Designing a minibinder against endoribonuclease YbeY

The target is endoribonuclease YbeY from the Patescibacteria group: MIRVNNLTAKAINEDFLKRVAKIVLKGGKKPDMDLSIALVGQARIKELNKQYRGKNKATDVLSFKYDNNSGEVVICPQKTKMLPRVLVHGILHILGFTHPSASSGQANKMEKKEDFYLGKAMK

The starting design is a minibinder of 92 residues: DIEESFKEFVEESRKVREALKSNDLKSLMSKVVQEQILYDEFKREFRKEYKKASGKEKRKYRRLFRRAKRIYKRYKKKLKKAAKKSNFLKVV

The two are predicted to dock like this:
């Protein structure tokens, strides 16, 4: 099940975000994952970033994997120009596509996956 | 209303504690953020109403404020401990 929790004053197309998430989860072989998408303000994501990563600054996204079949992506719309791309990025992290030793070539691969899933969601 | 904002905060704090206790972590960070928002709303209501209050009302409001602060402090401590044990954090 995919949930969107908009905790900001900004109007957001939640059905589109759910469609984007479904496409990424299906492509990552986790179509039945319990995924929550939280939209939060800068102060809120800054506090989460400090508490869980030790960094005292706002970020555009934080991903939380609770178990193999559940997770949550927390996004600050004020920190991003393309919300659906950030959502795809956050889900790919939960699915395990980011590797700590990745080179610049691995970064390009990640961007290509983002482009692929965004293309499918935009049709 | 300060008492209503206090009740809303306490109820949200209870939901977070129960989620951690039952290991039902669906939308956990959404609940954590909502609790932060409600705590801030309660603090705003306290500041607004406290300066207008009489002596008896001021004592009641100070008690609510101290209780909210204790609840929020314990919640953050429990959440940090739970995050460490379960290692549920993955970040960008």
């Amino acid at each position: 099940m995919i949930r969107v929790n908009n905790l900001t004053a900004k109007a957001i197309n939640e059905d589109f975000l759910k469609r984007v998430a479904k496409i990424v989860l299906k492509g990552g072989k986790k179509p039945d994952m319990d995924l929550s998408i939280a939209l939060v303000g800068q102060a809120r994501i800054k506090e989460l970033n400090k508490q869980y990563r030790g960094k005292n600054k706002a970020t555009d996204v934080l991903s939380f994997k609770y178990d193999n079949n559940s997770g949550e992506v927390v996004i600050c719309p004020q920190k991003t120009k393309m919300l659906p791309r950030v959502l795809v990025h956050g889900i790919l992290h939960i699915l395990g596509f980011t590797h700590p030793s990745a080179s610049s070539g691995q970064a390009n691969k990640m961007e290509k996956k983002e482009d692929f899933y965004l293309g499918k969601a935009m049709k | 209303d300060i008492e209503e904002s206090f009740k809303e905060f306490v109820e949200e704090s209870r939901k977070v504690r129960e989620a951690l206790k039952s290991n039902d972590l669906k939308s956990l960070m959404s609940k954590v953020v909502q609790e932060q928002i409600l705590y801030d709303e309660f603090k705003r209501e306290f500041r607004k109403e406290y300066k207008k209050a009489s002596g008896k009302e001021k004592r009641k409001y100070r008690r609510l404020f101290r209780r909210a602060k204790r609840i929020y402090k314990r919640y953050k401590k429990k959440l940090k401990k739970a995050a460490k044990k379960s290692n549920f954090l993955k970040v960008v």

The site spans strands and helices of the target. The strands supply N5, D34, S36, A38, V40, S63, F64, K65, Y66, E72 and V74; the helices supply R44, E47, L48, Q51, Y52, R53, H93 and I94; and L7 lies in a loop. The binder meets them with its second and third helices and two loops. All structures and binding effects here are computed, not measured, so they may be mistaken. Each round makes substitutions in the binder and is compared with the current lead, initially the starting design.

What happens with L25V, M29L, Q34Y and K80L together? Loop residue L25 rests on target Y66, and M29, in helix 2, nestles among target Y52, F64, E72 and V74. Helical Q34 and K80 only graze target L7 and Q51, respectively. The variant is predicted to bind far more weakly. L29 lies against target Y66 but loses Y52, V74 and the backbone hydrogen bond to Y66, while binder S27 loses its bond to target N5. Branched leucine may lack methionine's reach, though any of the four could contribute.

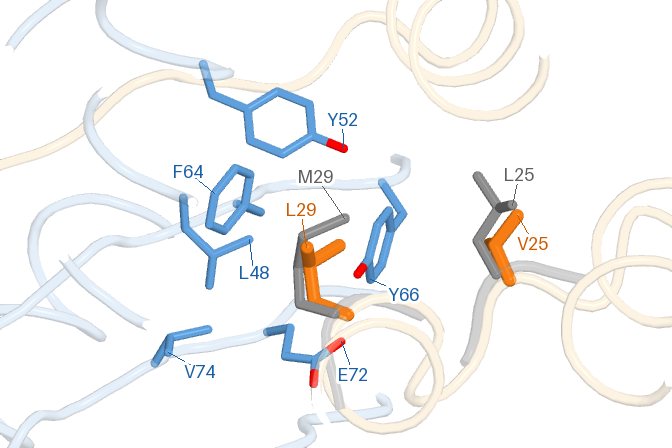
M29L and L25V near target Y52, F64, Y66 and V74, with old side chains gray, new ones orange and target residues blue. Throughout, dashed lines are the polar contacts of just the one model drawn; the text follows the consensus of the predictions, so the two can differ.

How does the binder fare with S27G and F88G, both in loops? S27 hydrogen-bonds to target N5 and S36, and F88 lies against target Y52 and Y66. The pair comes out ahead in the prediction and becomes the current lead. Both glycines merely brush the target, so the lost contacts do not explain the gain. Perhaps glycine's backbone freedom lets the loops settle more comfortably.

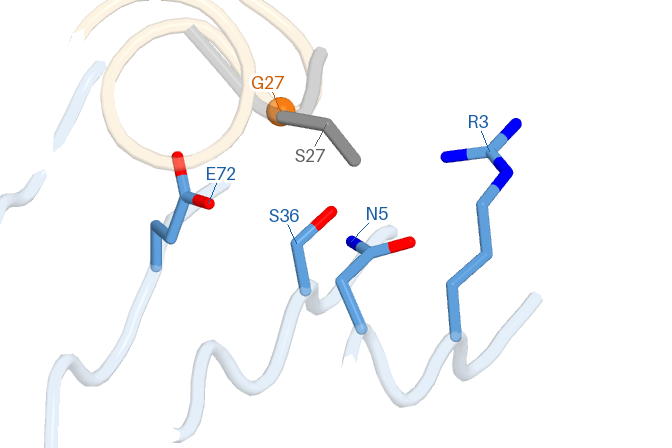
S27G beside target R3, N5, S36 and E72.

What about K80N alone, in helix 3, where the lysine hardly reaches target Q51? Predicted binding is essentially unchanged, and the lead stays. N80 hydrogen-bonds to Q51, but an exposed bond like this may be worth little more than the bonds to water it replaces.

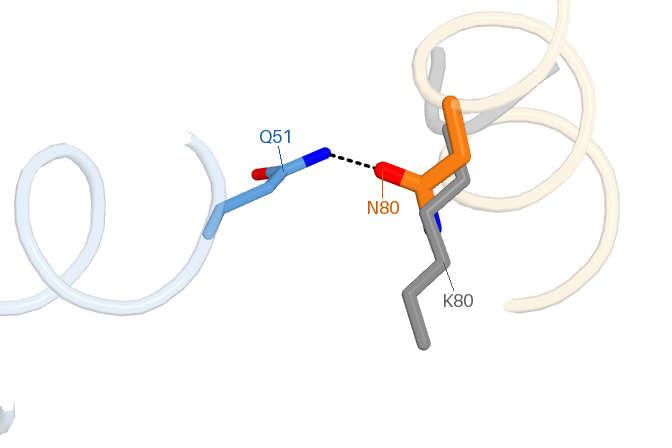
K80N beside target Q51.

Suppose we make G27Y, L28V, Y72Q and G88A? The loop glycines sit lightly against the target, G27 near S36, Y66 and E72, and G88 near K65 and Y66. Binder L28 bonds through its backbone to target E72, and binder Y72 hydrogen-bonds to target E47. This design ranks far lower, with no reliable placement on the target. Tyrosine might crowd position 27, or valine might disturb the start of helix 2, but these causes cannot be separated.

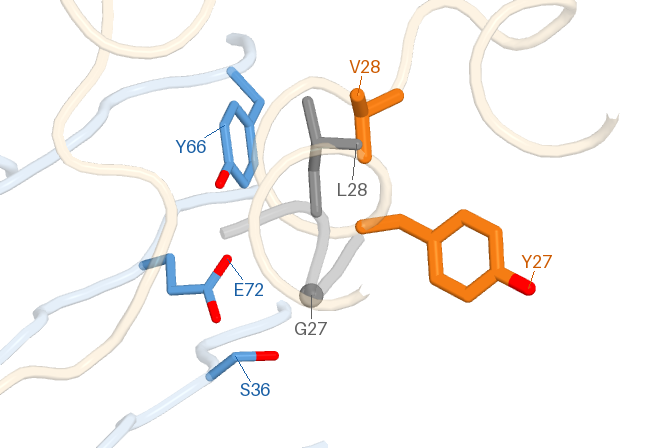
G27Y and L28V, overlaid on the lead's pose, near target S36, Y66 and E72.

Where do M29W, K76N, K90Q and V92L take us? M29 occupies its largely hydrophobic pocket, and K76, in helix 3, forms a salt bridge with target E47. In the binder's tail, K90 and V92 pair backbone to backbone with target K65 and S63, and V92 also touches H93 and I94. The modelled interaction gets much weaker. The binder shifts: W29 reaches target L48 but loses V74, N76 trades the salt bridge for a hydrogen bond to target Q51, and the tail's pairing disappears. Tryptophan's bulk could be displacing the binder, or the tail substitutions could be releasing it.

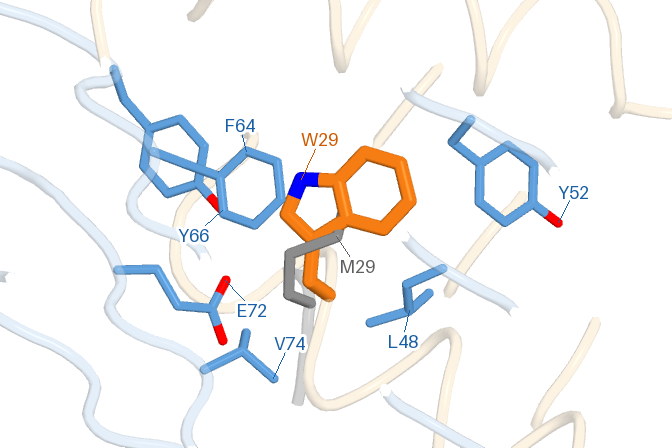
M29W among target L48, Y52, F64, Y66, E72 and V74.

What would you expect from K26R, L28D, K90G and V91A? Loop residue K26 leans on target D34, L28 and K90 make backbone bonds to target E72 and K65, and V91 sits against target Y52, R53 and F64. The set is predicted to impair binding severely, and no trustworthy complex emerges. Plausibly, aspartate is unwelcome near the acidic target E72, while glycine loosens the tail and alanine removes hydrophobic surface.

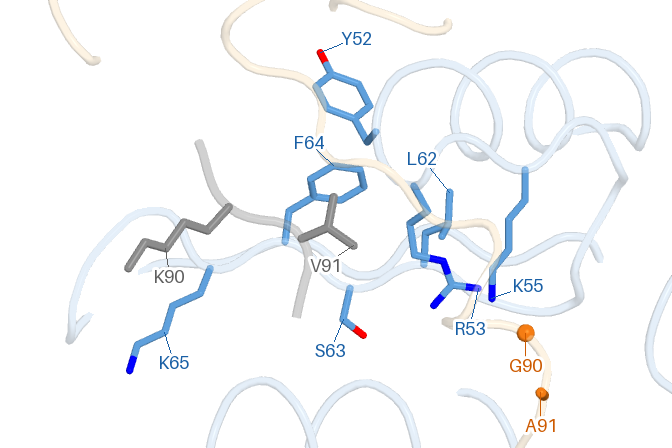
V91A and K90G, overlaid on the lead's pose, near target Y52, R53, F64 and K65.

Now consider helix 2: what do S30T, I37E, D40S and F46M do? S30 hydrogen-bonds to target N5 and E72, I37 lies along target R44, D40 forms a salt bridge with R44, and F46 has no lasting target contact. The design ranks about level with the lead, which stays. T30 keeps the bonds to E72 and touches N5 without bonding to it. E37 takes over the salt bridge that S40 gives up, so the changes may offset each other.

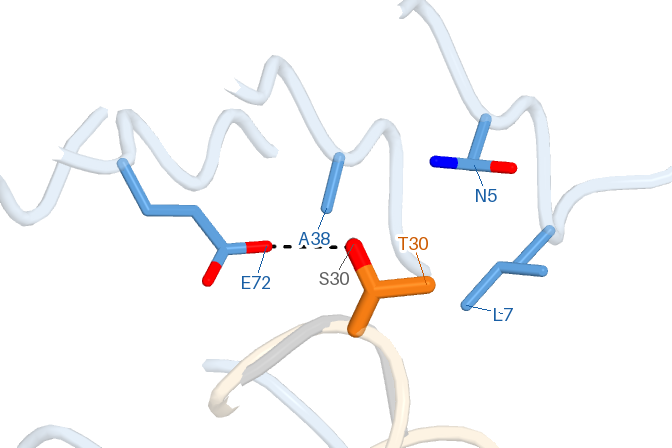
S30T near target N5, L7, A38 and E72.

How do M29K and L79N compare with the lead? M29 is surrounded by target Y52, F64, E72 and V74, whereas L79, in helix 3, only skims target Q51 and Y52. The pair comes out far behind in the prediction, without a dependable binding position. Lysine resembles methionine in shape, but burying its charge among aromatic rings would be costly. That is a likely cause, although N79 could also unsettle its helix.

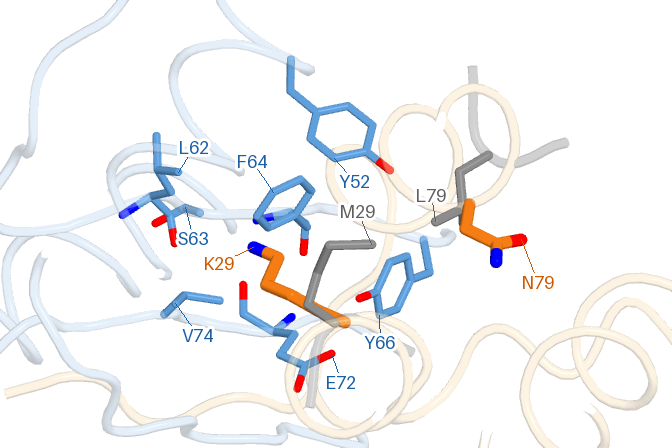
M29K and L79N, overlaid on the lead's pose, near target Y52, F64, Y66 and V74.

And A83V, where a small helix 3 side chain meets target Y52? The modelled interaction is about as strong as before, so the lead is kept. V83 reaches target F64 too, but the binder shifts, and its L89, K90 and V91 lose contacts with target Y66, K65 and Y52, respectively. The added packing seems to be paid for in the tail.

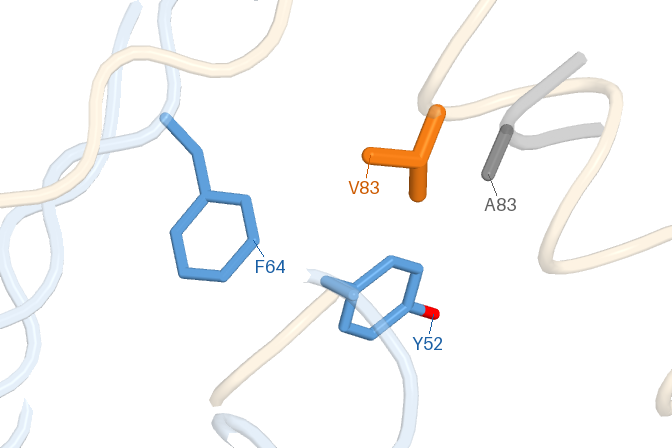
A83V beside target Y52 and F64.

What if L25Y, S30T, D40S and K80N arrive together? L25 touches target Y66, S30 bonds to target N5 and E72, D40 pairs with target R44, and K80 is at the fringe of target Q51. The combination is predicted to improve binding and is carried forward as the current lead. Y25 lies on Y66, T30 holds E72, N80 bonds to Q51, and although the R44 salt bridge is gone, binder Q36 gains a backbone hydrogen bond with R44. The other three substitutions appeared in neutral rounds, which makes the aromatic ring at 25 a tempting explanation, but it is never tested alone.

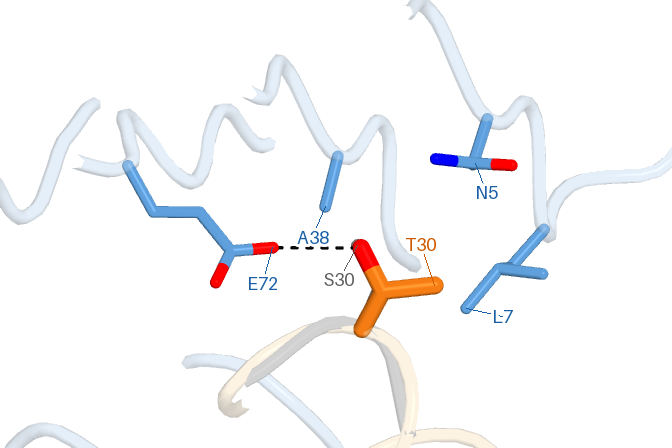
S30T with target N5, L7, A38 and E72 around it.

What does L89M do in the tail, where leucine covers target Y52, F64 and Y66? The prediction shows no real difference, and L89 stays. Methionine covers the same rings, while binder V33 loses touch with target L48. Either hydrophobic side chain appears to suit this aromatic patch.

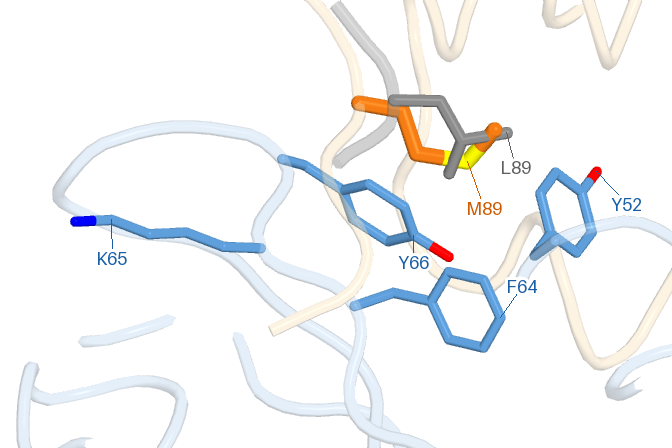
L89M near target Y52, F64, K65 and Y66.

How about G27R with I37Q? G27 sits just off target S36, Y66 and E72, and I37 rests on target R44. This variant is predicted to bind more weakly. R27 presses against target R3, bringing two positive charges together. Q37 still touches R44 and adds a hydrogen bond to the backbone of target L7, and binder S40 bonds to R44, though binder V33 loses target L48. Repulsion at 27 is the likeliest cost, without being isolated.

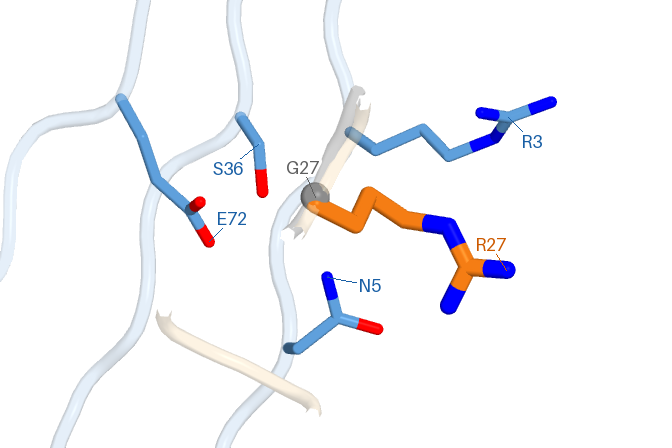
G27R near target R3, N5, S36 and E72.

What follows from Q36L and Y72L? Binder Q36, in helix 2, contacts target R44 and E47, and binder Y72, in helix 3, hydrogen-bonds to E47. Predicted binding holds roughly steady, and the lead is unchanged. L36 touches only E47, L72 leaves the interface, and the salt bridge from binder K76 to E47 disappears, while binder S40 gains a bond to R44. These polar links to E47 therefore look dispensable.

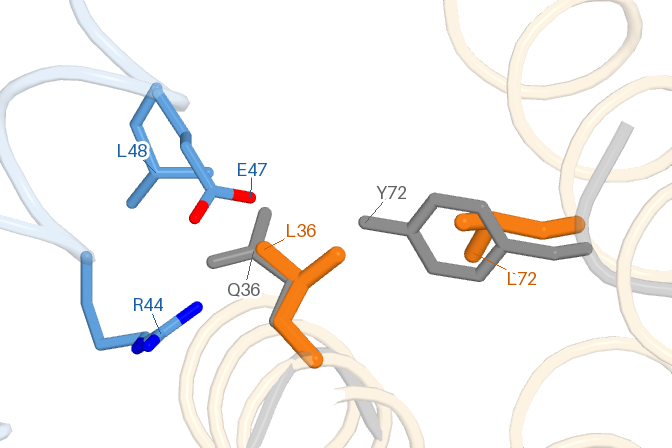
Q36L and Y72L near target R44, E47 and L48.

What is the effect of K78E, a charge reversal at a helix 3 position with no persistent target contact? It ranks about the same and is not adopted. E78 also stays clear of the target, which probably explains why the charge matters so little.

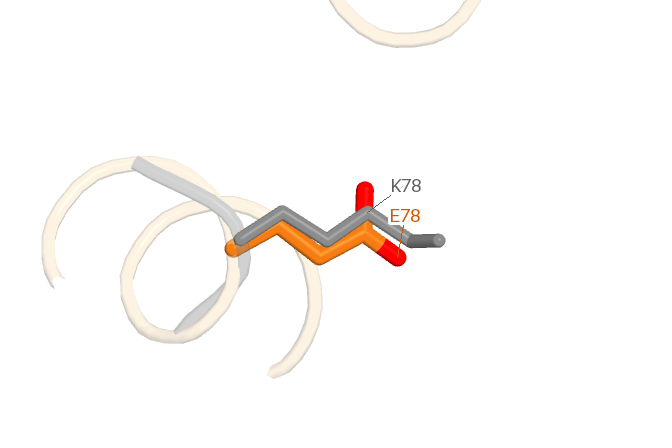
K78E, with no target residue close enough to draw.

And what of Y75L, also in helix 3 and also without lasting target contact? It is predicted to bind more tightly and becomes the current lead. L75 stays off the target as well, yet binder G27 gains a backbone hydrogen bond to target S36. This substitution stands alone, so it earns the credit, but the mechanism is unclear. Leucine favors helices and may adjust the binder's own packing.

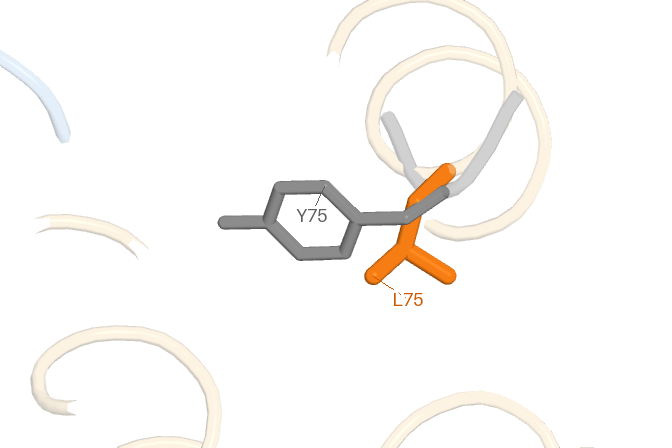
Y75L, with no target residue within drawing range.

Take L28V, V33T, Q36Y and Y72N: how do they fare? L28 bonds through its backbone to target E72, and V33, in helix 2, sits among target L7, V40, R44 and L48. Binder Q36 touches target R44 and E47, and binder Y72 bonds to E47. The modelled interaction gets far weaker, and the binder's placement becomes uncertain. Threonine would put a hydroxyl into a mostly greasy patch. L28V also appeared in an earlier steep drop, so it is another suspect.

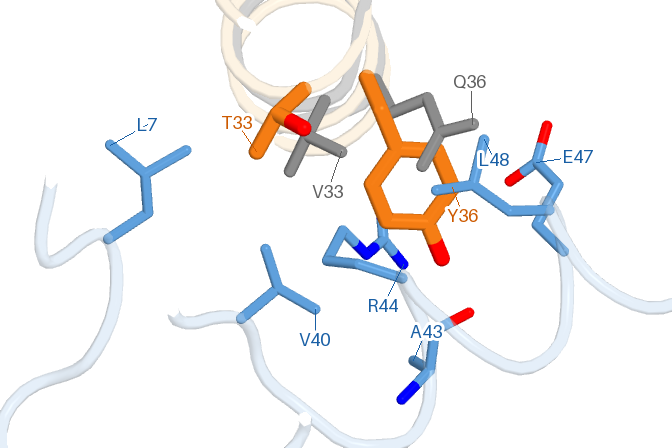
V33T and Q36Y, overlaid on the lead's pose, near target L7, V40, R44, E47 and L48.

What does L28I do by itself, at that backbone bond to target E72? The prediction puts it on a par with the lead, which is retained. I28 keeps the bond and touches target Y66, but binder G27 and M29 lose their backbone bonds to target S36 and Y66. Isoleucine branches next to the backbone just as valine does, so branching alone cannot explain the rounds containing L28V.

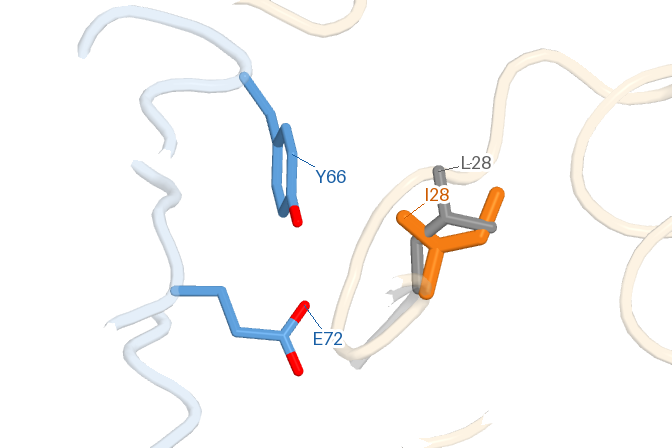
L28I beside target Y66 and E72.

How does Y25F change things, given that the binder's tyrosine lies on target Y66? Predicted binding scarcely moves, and Y25 remains. Phenylalanine keeps the same contact, suggesting that the hydroxyl contributes little.

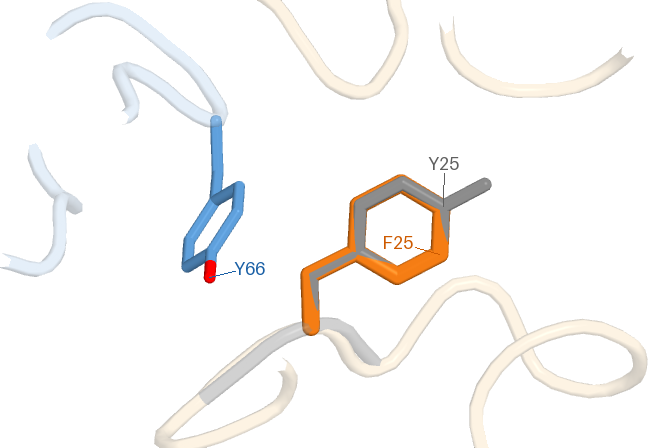
Y25F beside target Y66.

What comes of V10L, G27N, F46I and L79G? V10 in helix 1 and F46 in helix 2 make no regular target contact, G27 bonds through its backbone to target S36, and L79 grazes target Q51 and Y52. The design ranks alongside the lead and does not replace it. N27 hydrogen-bonds to target N5 and S36, much as the original serine did. Binder M29, T30 and K76 gain contacts, while binder Q36 loses its packing on target R44. Position 27 apparently has room for a small, neutral polar side chain. The tolerance of G79 also points toward M29K as the trouble in its earlier pairing with L79N.

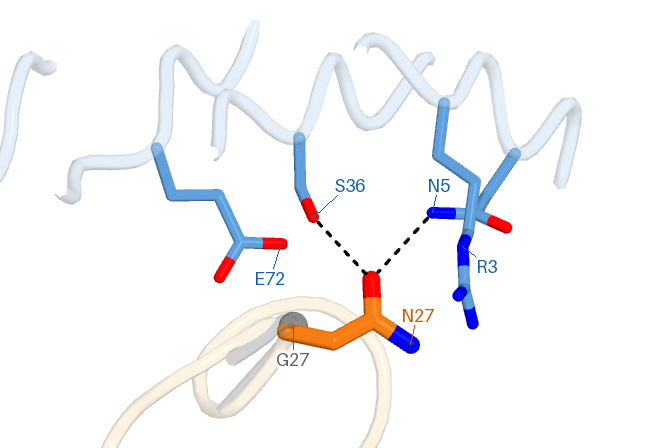
G27N near target R3, N5, S36 and E72.

The best design overall carries L25Y, S27G, S30T, D40S, Y75L, K80N and F88G. It ranks far higher than the start, and its interface is predicted with confidence.

Its sequence is: DIEESFKEFVEESRKVREALKSNDYKGLMTKVVQEQILYSEFKREFRKEYKKASGKEKRKYRRLFRRAKRIYKRLKKKLNKAAKKSNGLKVV

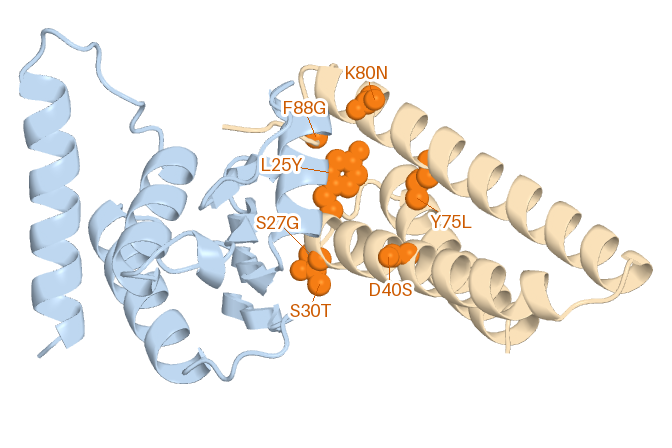
The whole final complex, with the target pale blue, the binder pale orange and side chains that differ from the start as orange spheres.

So what does this target want? The predictions favor a hydrophobic center, with binder M29 reaching among target Y52, F64 and V74, and binder V33 against target L7, V40 and L48. Every design that replaces either ranks far lower, though always with other substitutions present. Around them, the favored designs keep backbone bonds from binder positions 28 to 30 to target E72, with leucine or isoleucine at 28 and serine or threonine at 30. They also keep the tail in place: leucine or methionine at 89, valines at 91 and 92, and backbone pairing with target S63 and K65.

Elsewhere in the binder, the predictions favor an aromatic ring at 25, glycine or asparagine at 27, glycine at 88 and leucine at 75, and only the last of these gains is isolated. They argue against charge or great bulk at 29, a polar group at 33, a positive charge facing target R3, and trimming the tail's side chains. Polar contacts with target R44, E47 and Q51 appear negotiable, and simply adding one brings no dependable gain in predicted binding.